# Antibody Recognition of a Pedobacter Rhodanese Domain

The target is a rhodanese domain-containing protein from an unclassified Pedobacter.

Target sequence: MGEADITEIGGEELSVLMESSATLVVDVRELSELPKLNPKVIRQVPMSKFNTYLQTDIPQKNIVLLCQHGIRSVTAAEALNDKYGNTKNIYSLKGGIAKWQNYLKEVQR

Starting antibody Fv, with heavy (HC) and light (LC) chains each numbered sequentially: VH: EVQLQQSGTVLARPGTSVKMSCKASGYDVTRKSIHWVKQRPGQGLEWIGSIRGSSGSTNYKQKFKGKAKLTAVTSASTAYMEVNSLTNEDSAVYYCTRNDKLVPFAYWGQGTLVTVSA VL: DIQMTQTTSSLSASLGDRVTIGCRASQDISDDLNWYQQKPDGAVRLLIYYADQLQSGVPSRFSGSGSGTHFSLTISNLEQEDIGTYFCHQTFSHPRTFGSGTKLEIK

Co-folded model of the target and the binder:
């Protein structure tokens, strides 16, 4: 039996996923990076602290990772996929905040 | 411990293709992306692209789309890169590399030298 | 594409010296900067990741610093085995790009 792979998604798919309470969105940028996102909606776990986060239990079924351009977030998503494989759906926002700012403004409201 | 073993030196004619391999060994070999890096003689390093072994999903730097083809055989823990329509500009050492969890490009293969000459 | 500039292409130093190699990014890349050593035989290894994190198994005489656009790699107490070419590498934005390298020789 094969294991699930991560899925790279766009802002439209992100908006749909965020309608569900089963979705956690994680920003892996460092705290000093701009633009700031709403921490009540998008959890920030910097790459520099992400290894510790990997040791915790994440209850949500869907996990979406994002960063500025969608490179770091793929790395984080692959690490989570190693842990959760076929038990969770792991996504990365392709193109990151830079590509999807308007959708990110909407979903944070 | 992950080790990446690459195929041997290739002497090729212009206009032909070469397919080189990168075999991963160790406990965590099939679920990670394998990245490929080019280095022309006396030059710096240039990222070519990556493949996720489990899904076969690829990502390429624009200049290498259509020039390089990345594939993987997960049951053999081996990634492949084929470079087509060879010219002198393709003469280079080609490395495979992969992350160790969150640590970028922690493991490197020894490189495959490709020499294209008439 | 983000250009990574290493203005010093080659550097000659004596055993025991403290050597600093610089790297500049064409735009802010946060801390997403790595350093690699390429030995004369072509072997490549990671030294520093995320600007200042020492990779497991790398001697502590190697250190990294910087953030944003200006970064440096420092080798204290230079040893013969440190001969090689040093590359910086950004993984902040696609496509991933490397600096042109700084060749280190022992005189």
């Amino acid at each position: 039996m094969g294991e699930a792979d991560i899925t790279e998604i766009g802002g439209e798919e992100l908006s749909v996923l965020m309608e569900s309470s089963a979705t956690l969105v994680v920003d892996v940028r460092e705290l000093s990076e701009l633009p700031k996102l709403n921490p009540k909606v998008i959890r920030q776990v910097p790459m520099s602290k992400f290894n510790t986060y990997l040791q915790t239990d994440i209850p949500q079924k869907n996990i979406v990772l994002l960063c500025q351009h969608g490179i770091r977030s793929v790395t984080a998503a692959e690490a989570l996929n190693d842990k959760y494989g076929n038990t969770k759906n792991i996504y990365s926002l392709k193109g990151g905040i830079a590509k999807w700012q308007n959708y990110l403004k909407e979903v944070q409201r | 411990e992950v080790q990446l073993q690459q195929s041997g030196t290739v002497l090729a004619r212009p206009g032909t293709s070469v397919k080189m391999s990168c075999k991963a060994s160790g406990y965590d070999v099939t679920r990670k992306s394998i990245h490929w890096v080019k280095q022309r003689p006396g030059q710096g390093l240039e990222w070519i692209g990556s493949i996720r072994g489990s899904s076969g999903s690829t990502n390429y730097k624009q200049k290498f789309k259509g020039k390089a083809k990345l594939t993987a055989v997960t049951s053999a823990s081996t990634a492949y890169m084929e470079v087509n329509s060879l010219t002198n500009e393709d003469s280079a050492v080609y490395y495979c590399t992969r992350n160790d969890k969150l640590v970028p490009f922690a493991y490197w293969g020894q490189g495959t030298l490709v020499t294209v000459s008439a | 594409d983000i250009q990574m500039t290493q203005t010093t292409s080659s550097l000659s130093a004596s055993l025991g010296d403290r050597v600093t190699i610089g790297c500049r990014a064409s735009q802010d890349i946060s801390d997403d900067l790595n350093w690699y050593q390429q030995k004369p035989d072509g072997a490549v290894r990671l030294l520093i990741y995320y600007a200042d994190q020492l990779q497991s198994g790398v001697p502590s005489r190697f250190s990294g610093s910087g953030s944003g656009t200006h970064f440096s790699l420092t080798i204290s107490n230079l040893e013969q085995e440190d001969i090689g070419t040093y590359f910086c590498h950004q993984t902040f934005s696609h496509p991933r790009t490397f600096g042109s390298g700084t060749k280190l020789e022992i005189k």

Every structure and outcome here reflects a computed view of the interface, not a laboratory measurement.

## LC Y to W at position 50, LC F to L at position 92

The short version for LC W50 with L92: far worse predicted binding. In the starting design, the first baseline, LC Y50 rests on target M47 and LC F92 lies against target Q68, H69 and R72. The variant cannot be placed confidently, so its contacts cannot explain the loss. The baseline stays.

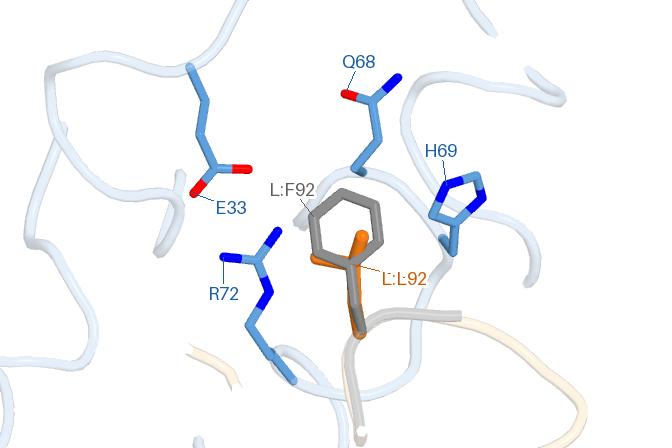
LC F to L at position 92, old side chain gray and new orange, with target E33, Q68, H69 and R72 in blue. Only one of the repeated predictions is pictured each time, with dashes for its possible hydrogen bonds; the discussion ignores those that don't recur across predictions.

## HC K to R at position 32, LC F to Y at position 92

Were the binder to take on HC R32 and LC Y92, the predicted result would be improved binding. Arginine keeps the salt bridge to target D82, and tyrosine covers the same patch as phenylalanine. HC S55 adds a backbone hydrogen bond to target D5. Neither change can be credited alone, and both enter the baseline.

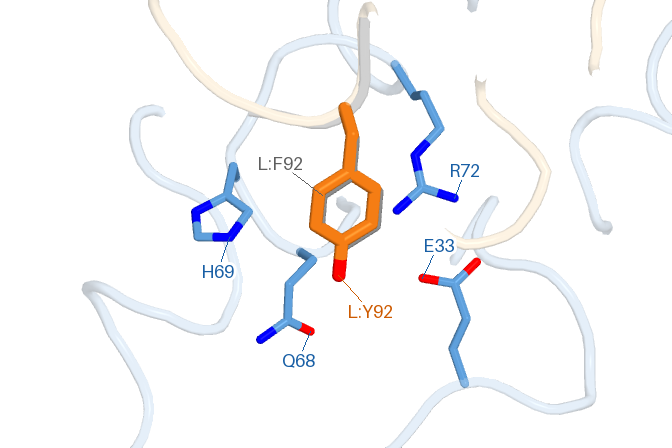
LC F to Y at position 92, with target E33, Q68, H69 and R72.

## HC L to F at position 102, LC D to E at position 32

In the HC F102 and LC E32 variant, the modelled interaction weakens. HC L102, in CDR-H3, nestles among the target's helical F50, N51, L54, T75, A76 and A79. Phenylalanine retains only N51, suggesting that a rigid ring fits poorly. LC E32 preserves the salt bridge to target R72. Neither change is kept.

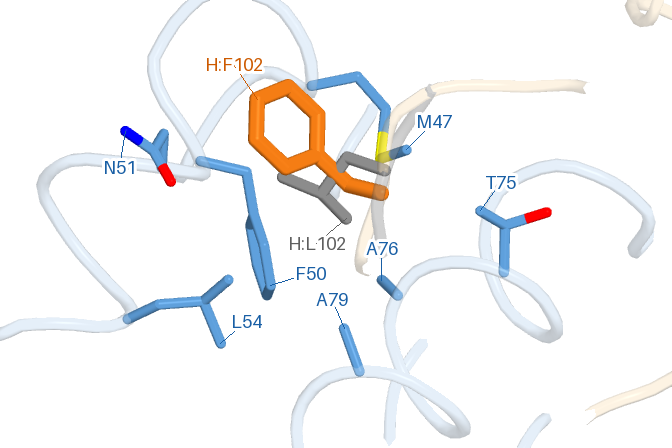
HC L to F at position 102, with target F50, N51, L54, T75 and neighbors.

## HC R to K at position 32, HC S to A at position 55

For HC K32 with A55, the short version is no expected change in binding. Lysine still pairs with target D82. Alanine gives up serine's hydrogen bonds to target D5, while HC R52 packs against that residue instead, so those bonds appear dispensable. The baseline stands.

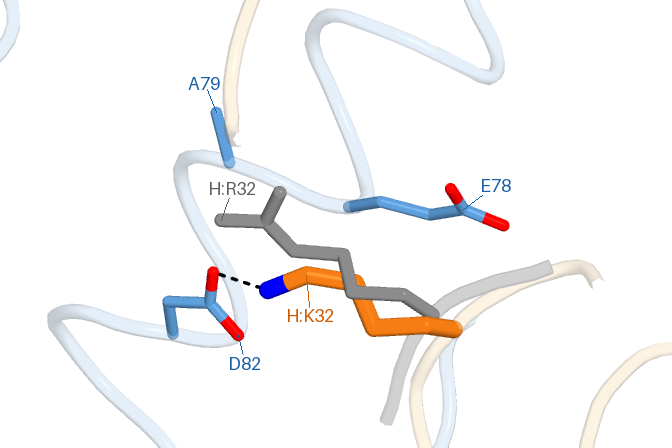
HC R to K at position 32, with target E78, A79 and D82.

## HC S to P at position 33, LC S to D at position 93

With HC P33 and LC D93, the binder would be expected to bind better. Proline forfeits serine's hydrogen bond to target E78, but HC R32 and R52 now form salt bridges with that acid. LC D93 adds a hydrogen bond to its packing on target H69. These gains may outweigh lost links to target D5 and E8. Both changes carry forward.

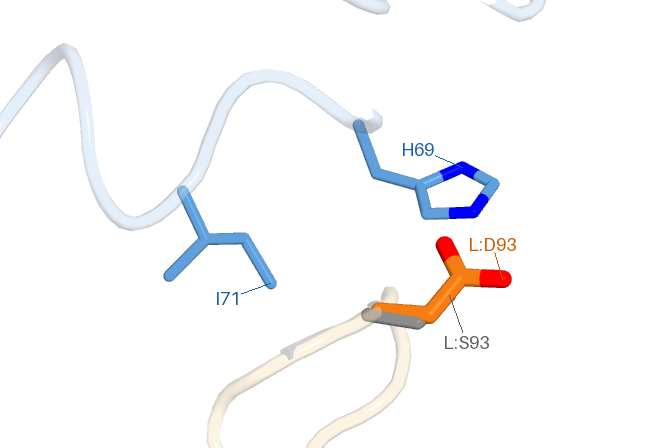
LC S to D at position 93, with target H69 and I71.

## LC A to T at position 51, LC R to L at position 96

In the LC T51 and L96 variant, the predicted interaction strengthens. LC position 51 makes no stable target contact either way, and leucine only grazes target I71, where arginine packs. The contacts do not explain the gain, though removing a charge beside a hydrophobic residue could help. This becomes the baseline.

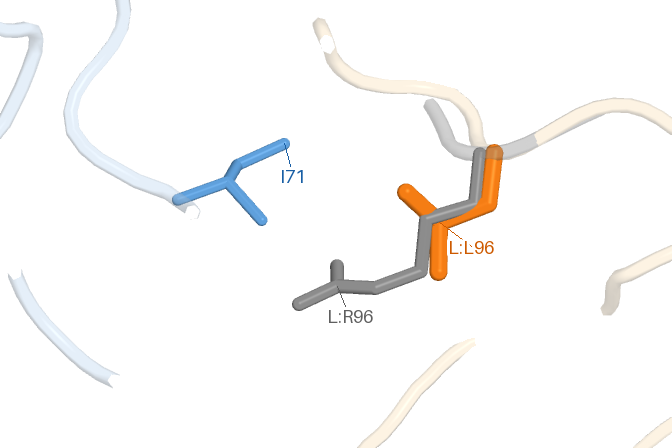
LC R to L at position 96, with target I71.

## HC R to L at position 31, HC S to Y at position 57

The short version for HC L31 with Y57: much worse modelled binding. HC R31 donates a hydrogen bond to the backbone of target A4, in an acidic loop. Leucine's side chain cannot, and it loses contact. HC Y57 packs on target K94, which serine only brushes. The missing arginine is a plausible cause, and both changes are dropped.

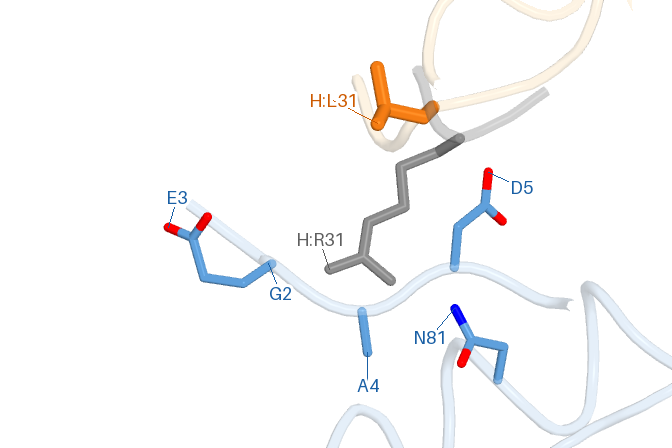
HC R to L at position 31, with target E3, A4, D5 and N81.

## LC D to T at position 31, LC D to V at position 93

Were the binder to adopt LC T31 and V93, predicted binding would stay about level. Threonine removes a like charge near target E30 but scarcely reaches it, and LC Y50 loses its hold on target E30 and S48. Valine packs on target H69 as aspartate does. Gains and losses may cancel, and the baseline remains.

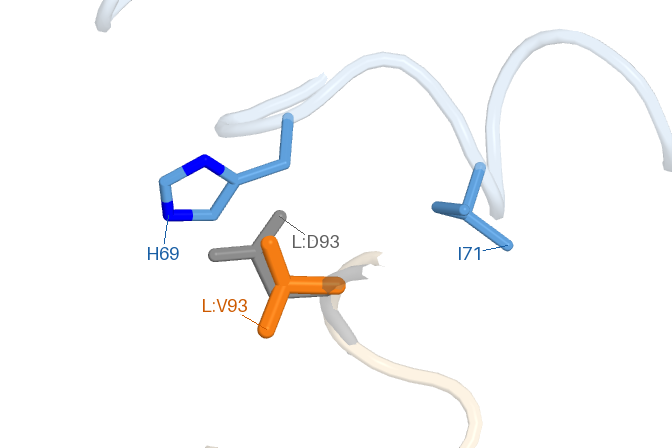
LC D to V at position 93, with target H69 and I71.

## HC R to G at position 52, LC D to T at position 93

In the HC G52 and LC T93 variant, the modelled interaction weakens sharply. HC R52, in CDR-H2, forms salt bridges with target D5 and E78 and packs on I6. Glycine has no side chain to do either. LC T93 still meets target H69, so suspicion falls on the glycine. The baseline is retained.

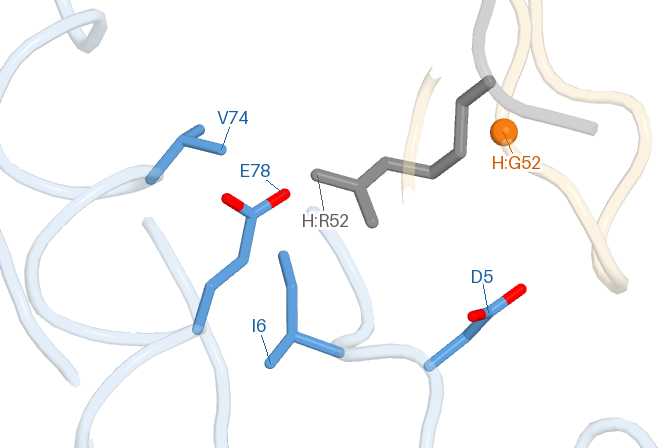
HC R to G at position 52, with target D5, I6, V74 and E78.

## HC R to Y at position 52, HC S to N at position 54

For HC Y52 with N54, the short version is far poorer predicted binding. Tyrosine packs on target D5, I6 and E78 and hydrogen-bonds to E78, but forms no salt bridges. Asparagine keeps serine's bond to target D5 and adds one to the E3 backbone. Neutral contacts apparently cannot replace a positive charge between acids. Neither change survives.

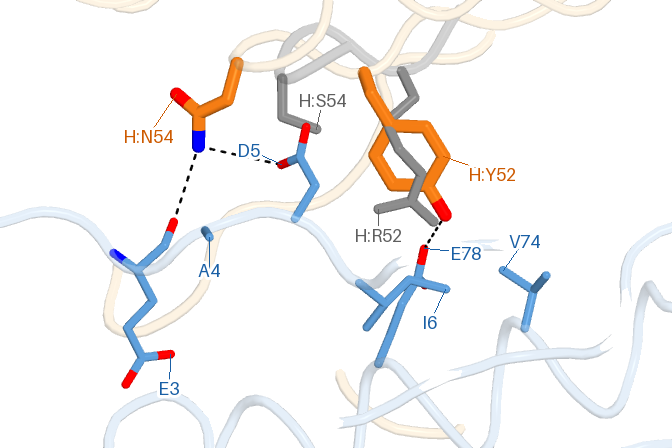
HC R to Y at position 52 and S to N at position 54, with target E3, D5, I6 and E78.

## HC P to D at position 33, HC L to Y at position 102

Taking on HC D33 and Y102 would bring a predicted loss of binding. Aspartate makes a backbone hydrogen bond to target E78, which proline barely reaches, but sets acid beside acid. HC R52 trades its salt bridges with target D5 and E78 for one with E8. Tyrosine touches target N51 and L54 but loses leucine's contacts with M47, F50, T75 and A79. Either change could be responsible, and the baseline holds.

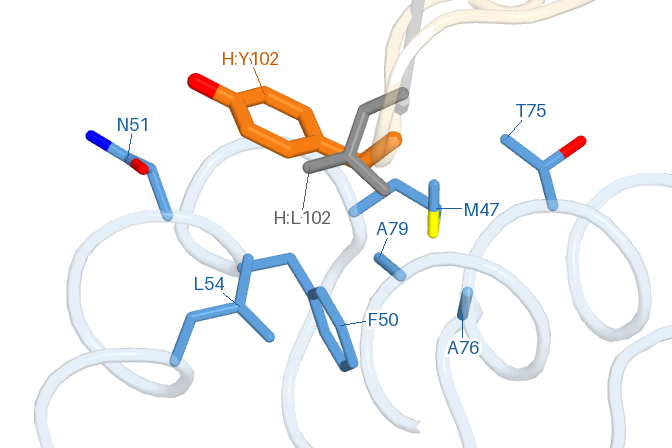
HC L to Y at position 102, with target F50, N51, L54, T75 and neighbors.

## LC T to S at position 91, LC Y to F at position 92

In the LC S91 and F92 variant, the computed interaction is preserved. Serine, like threonine, only skims target I71. Phenylalanine covers target Q68, H69 and R72 as tyrosine does, suggesting that the ring matters more than its hydroxyl. The baseline keeps LC T91 and Y92.

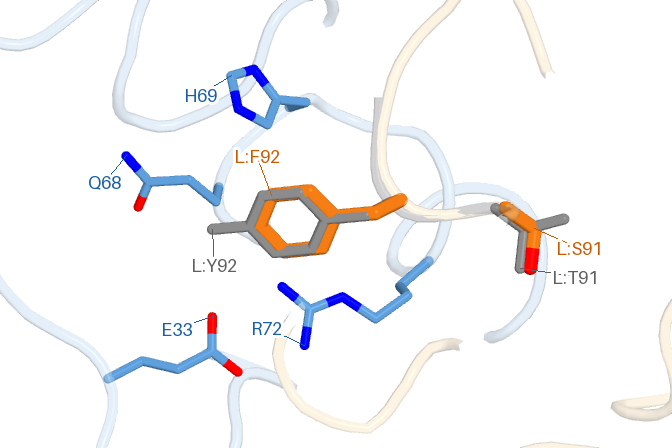
LC Y to F at position 92 and T to S at position 91, with target Q68, H69 and R72.

## LC T to H at position 91, LC L to V at position 96

The short version for LC H91 with V96: binding is predicted to be far weaker. Histidine packs on target I71, which threonine only skims, while valine stays as marginal there as leucine. HC R52 and S54 lose their packing on target I6 and D5, respectively, hinting that the bulkier histidine shifts the antibody. Both changes are set aside.

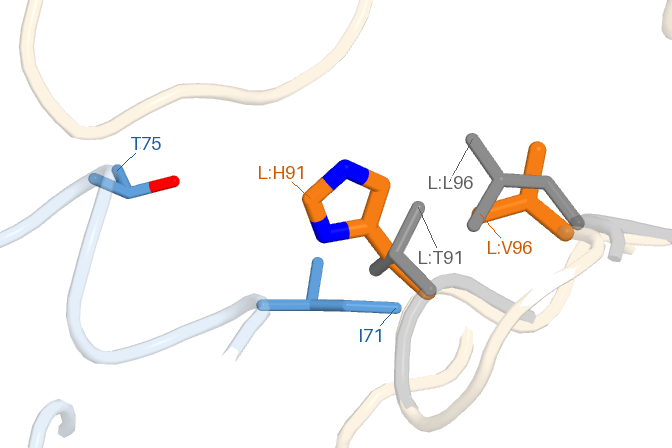
LC T to H at position 91 and L to V at position 96, with target I71 and T75.

## LC S to L at position 30, LC D to Y at position 32

Were the binder to carry LC L30 and Y32, the predicted result would be a large loss of binding. These CDR-L1 positions still touch target E33 and R72, respectively, but without serine's hydrogen bond or aspartate's salt bridge. HC L102 also slips from target F50, N51 and A79. Packing seems a poor substitute for polar pairing here, and the baseline stays.

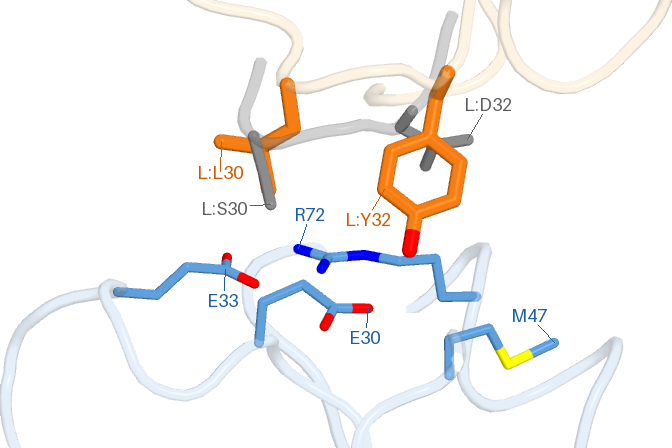
LC S to L at position 30 and D to Y at position 32, with target E30, E33, M47 and R72.

## HC R to Y at position 31, LC H to I at position 94

In the HC Y31 and LC I94 variant, the predicted interaction is greatly weakened. Tyrosine lies against target E3 and D5 but lacks arginine's bond to the A4 backbone, and HC D28 now sits near the like-charged target E3. Isoleucine packs on target I71, as histidine does. This acidic loop again seems to prefer arginine, though isoleucine may share the blame. Neither change is kept.

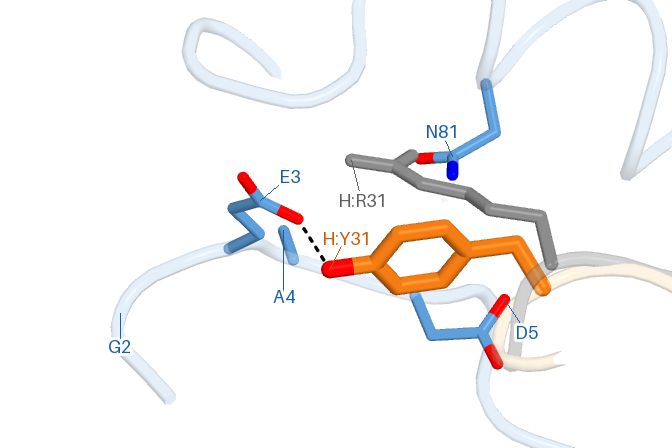
HC R to Y at position 31, with target E3, A4, D5 and N81.

## LC D to L at position 31, LC H to Y at position 94

For LC L31 with Y94, the short version is better predicted binding. Leucine replaces a repulsive charge near target E30 with packing, which threonine scarcely offers. Tyrosine keeps the contact with target I71 using a larger ring. Either or both may help, and both join the baseline.

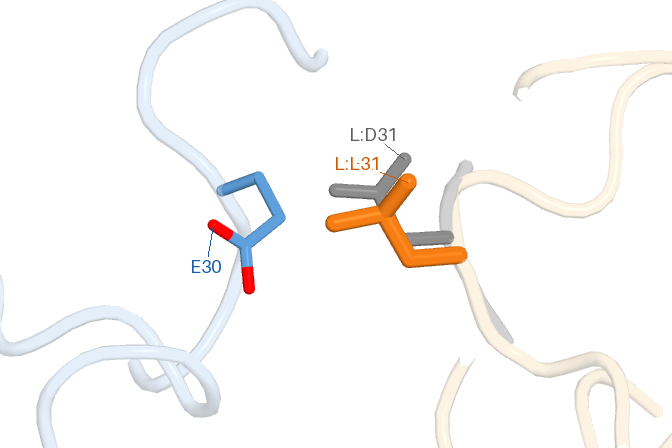
LC D to L at position 31, with target E30.

## The resulting design

The best design overall carries HC R32 and P33 with LC L31, T51, Y92, D93, Y94 and L96. Its interface is modelled with confidence, and it is predicted to bind far better than the start.

Final sequence: VH: EVQLQQSGTVLARPGTSVKMSCKASGYDVTRRPIHWVKQRPGQGLEWIGSIRGSSGSTNYKQKFKGKAKLTAVTSASTAYMEVNSLTNEDSAVYYCTRNDKLVPFAYWGQGTLVTVSA VL: DIQMTQTTSSLSASLGDRVTIGCRASQDISLDLNWYQQKPDGAVRLLIYYTDQLQSGVPSRFSGSGSGTHFSLTISNLEQEDIGTYFCHQTYDYPLTFGSGTKLEIK

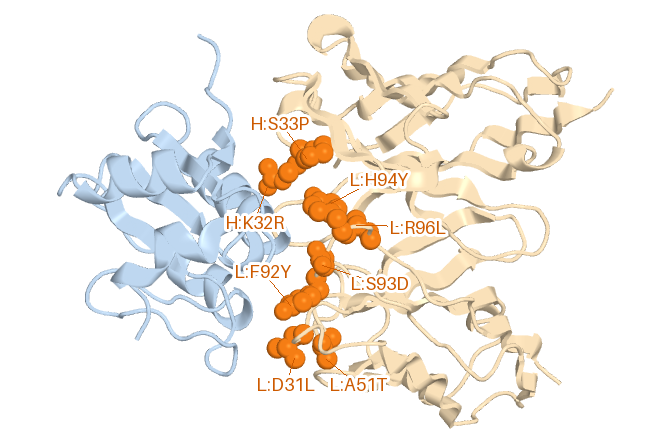
The final complex, with the target pale blue, the binder pale orange and side chains that differ from the start as orange spheres.

## What this target wants from a binder

Because the changes come in pairs, individual preferences are inferences. The predictions favor positive HC side chains facing the target's acids: HC R31 at E3, HC R52 between D5 and E78, and HC R32 at E78 and D82, where lysine also serves for D82. HC position 102 suits leucine, which fits among target F50, L54, T75 and A79.

On the LC, they favor S30 hydrogen-bonding to target E33 and D32 pairing with target R72. LC L31 and Y50 meet target E30, with Y50 also covering M47 and S48. LC position 92 suits an aromatic ring against target Q68, H69 and R72, and LC Y94 suits target I71. LC position 93 appears tolerant.

The predictions argue against neutral replacements for HC R31 or R52, rings at HC position 102, bulk at LC position 91, and acids placed beside target E30 or E78. Above all, they disfavor trading a salt bridge for packing alone.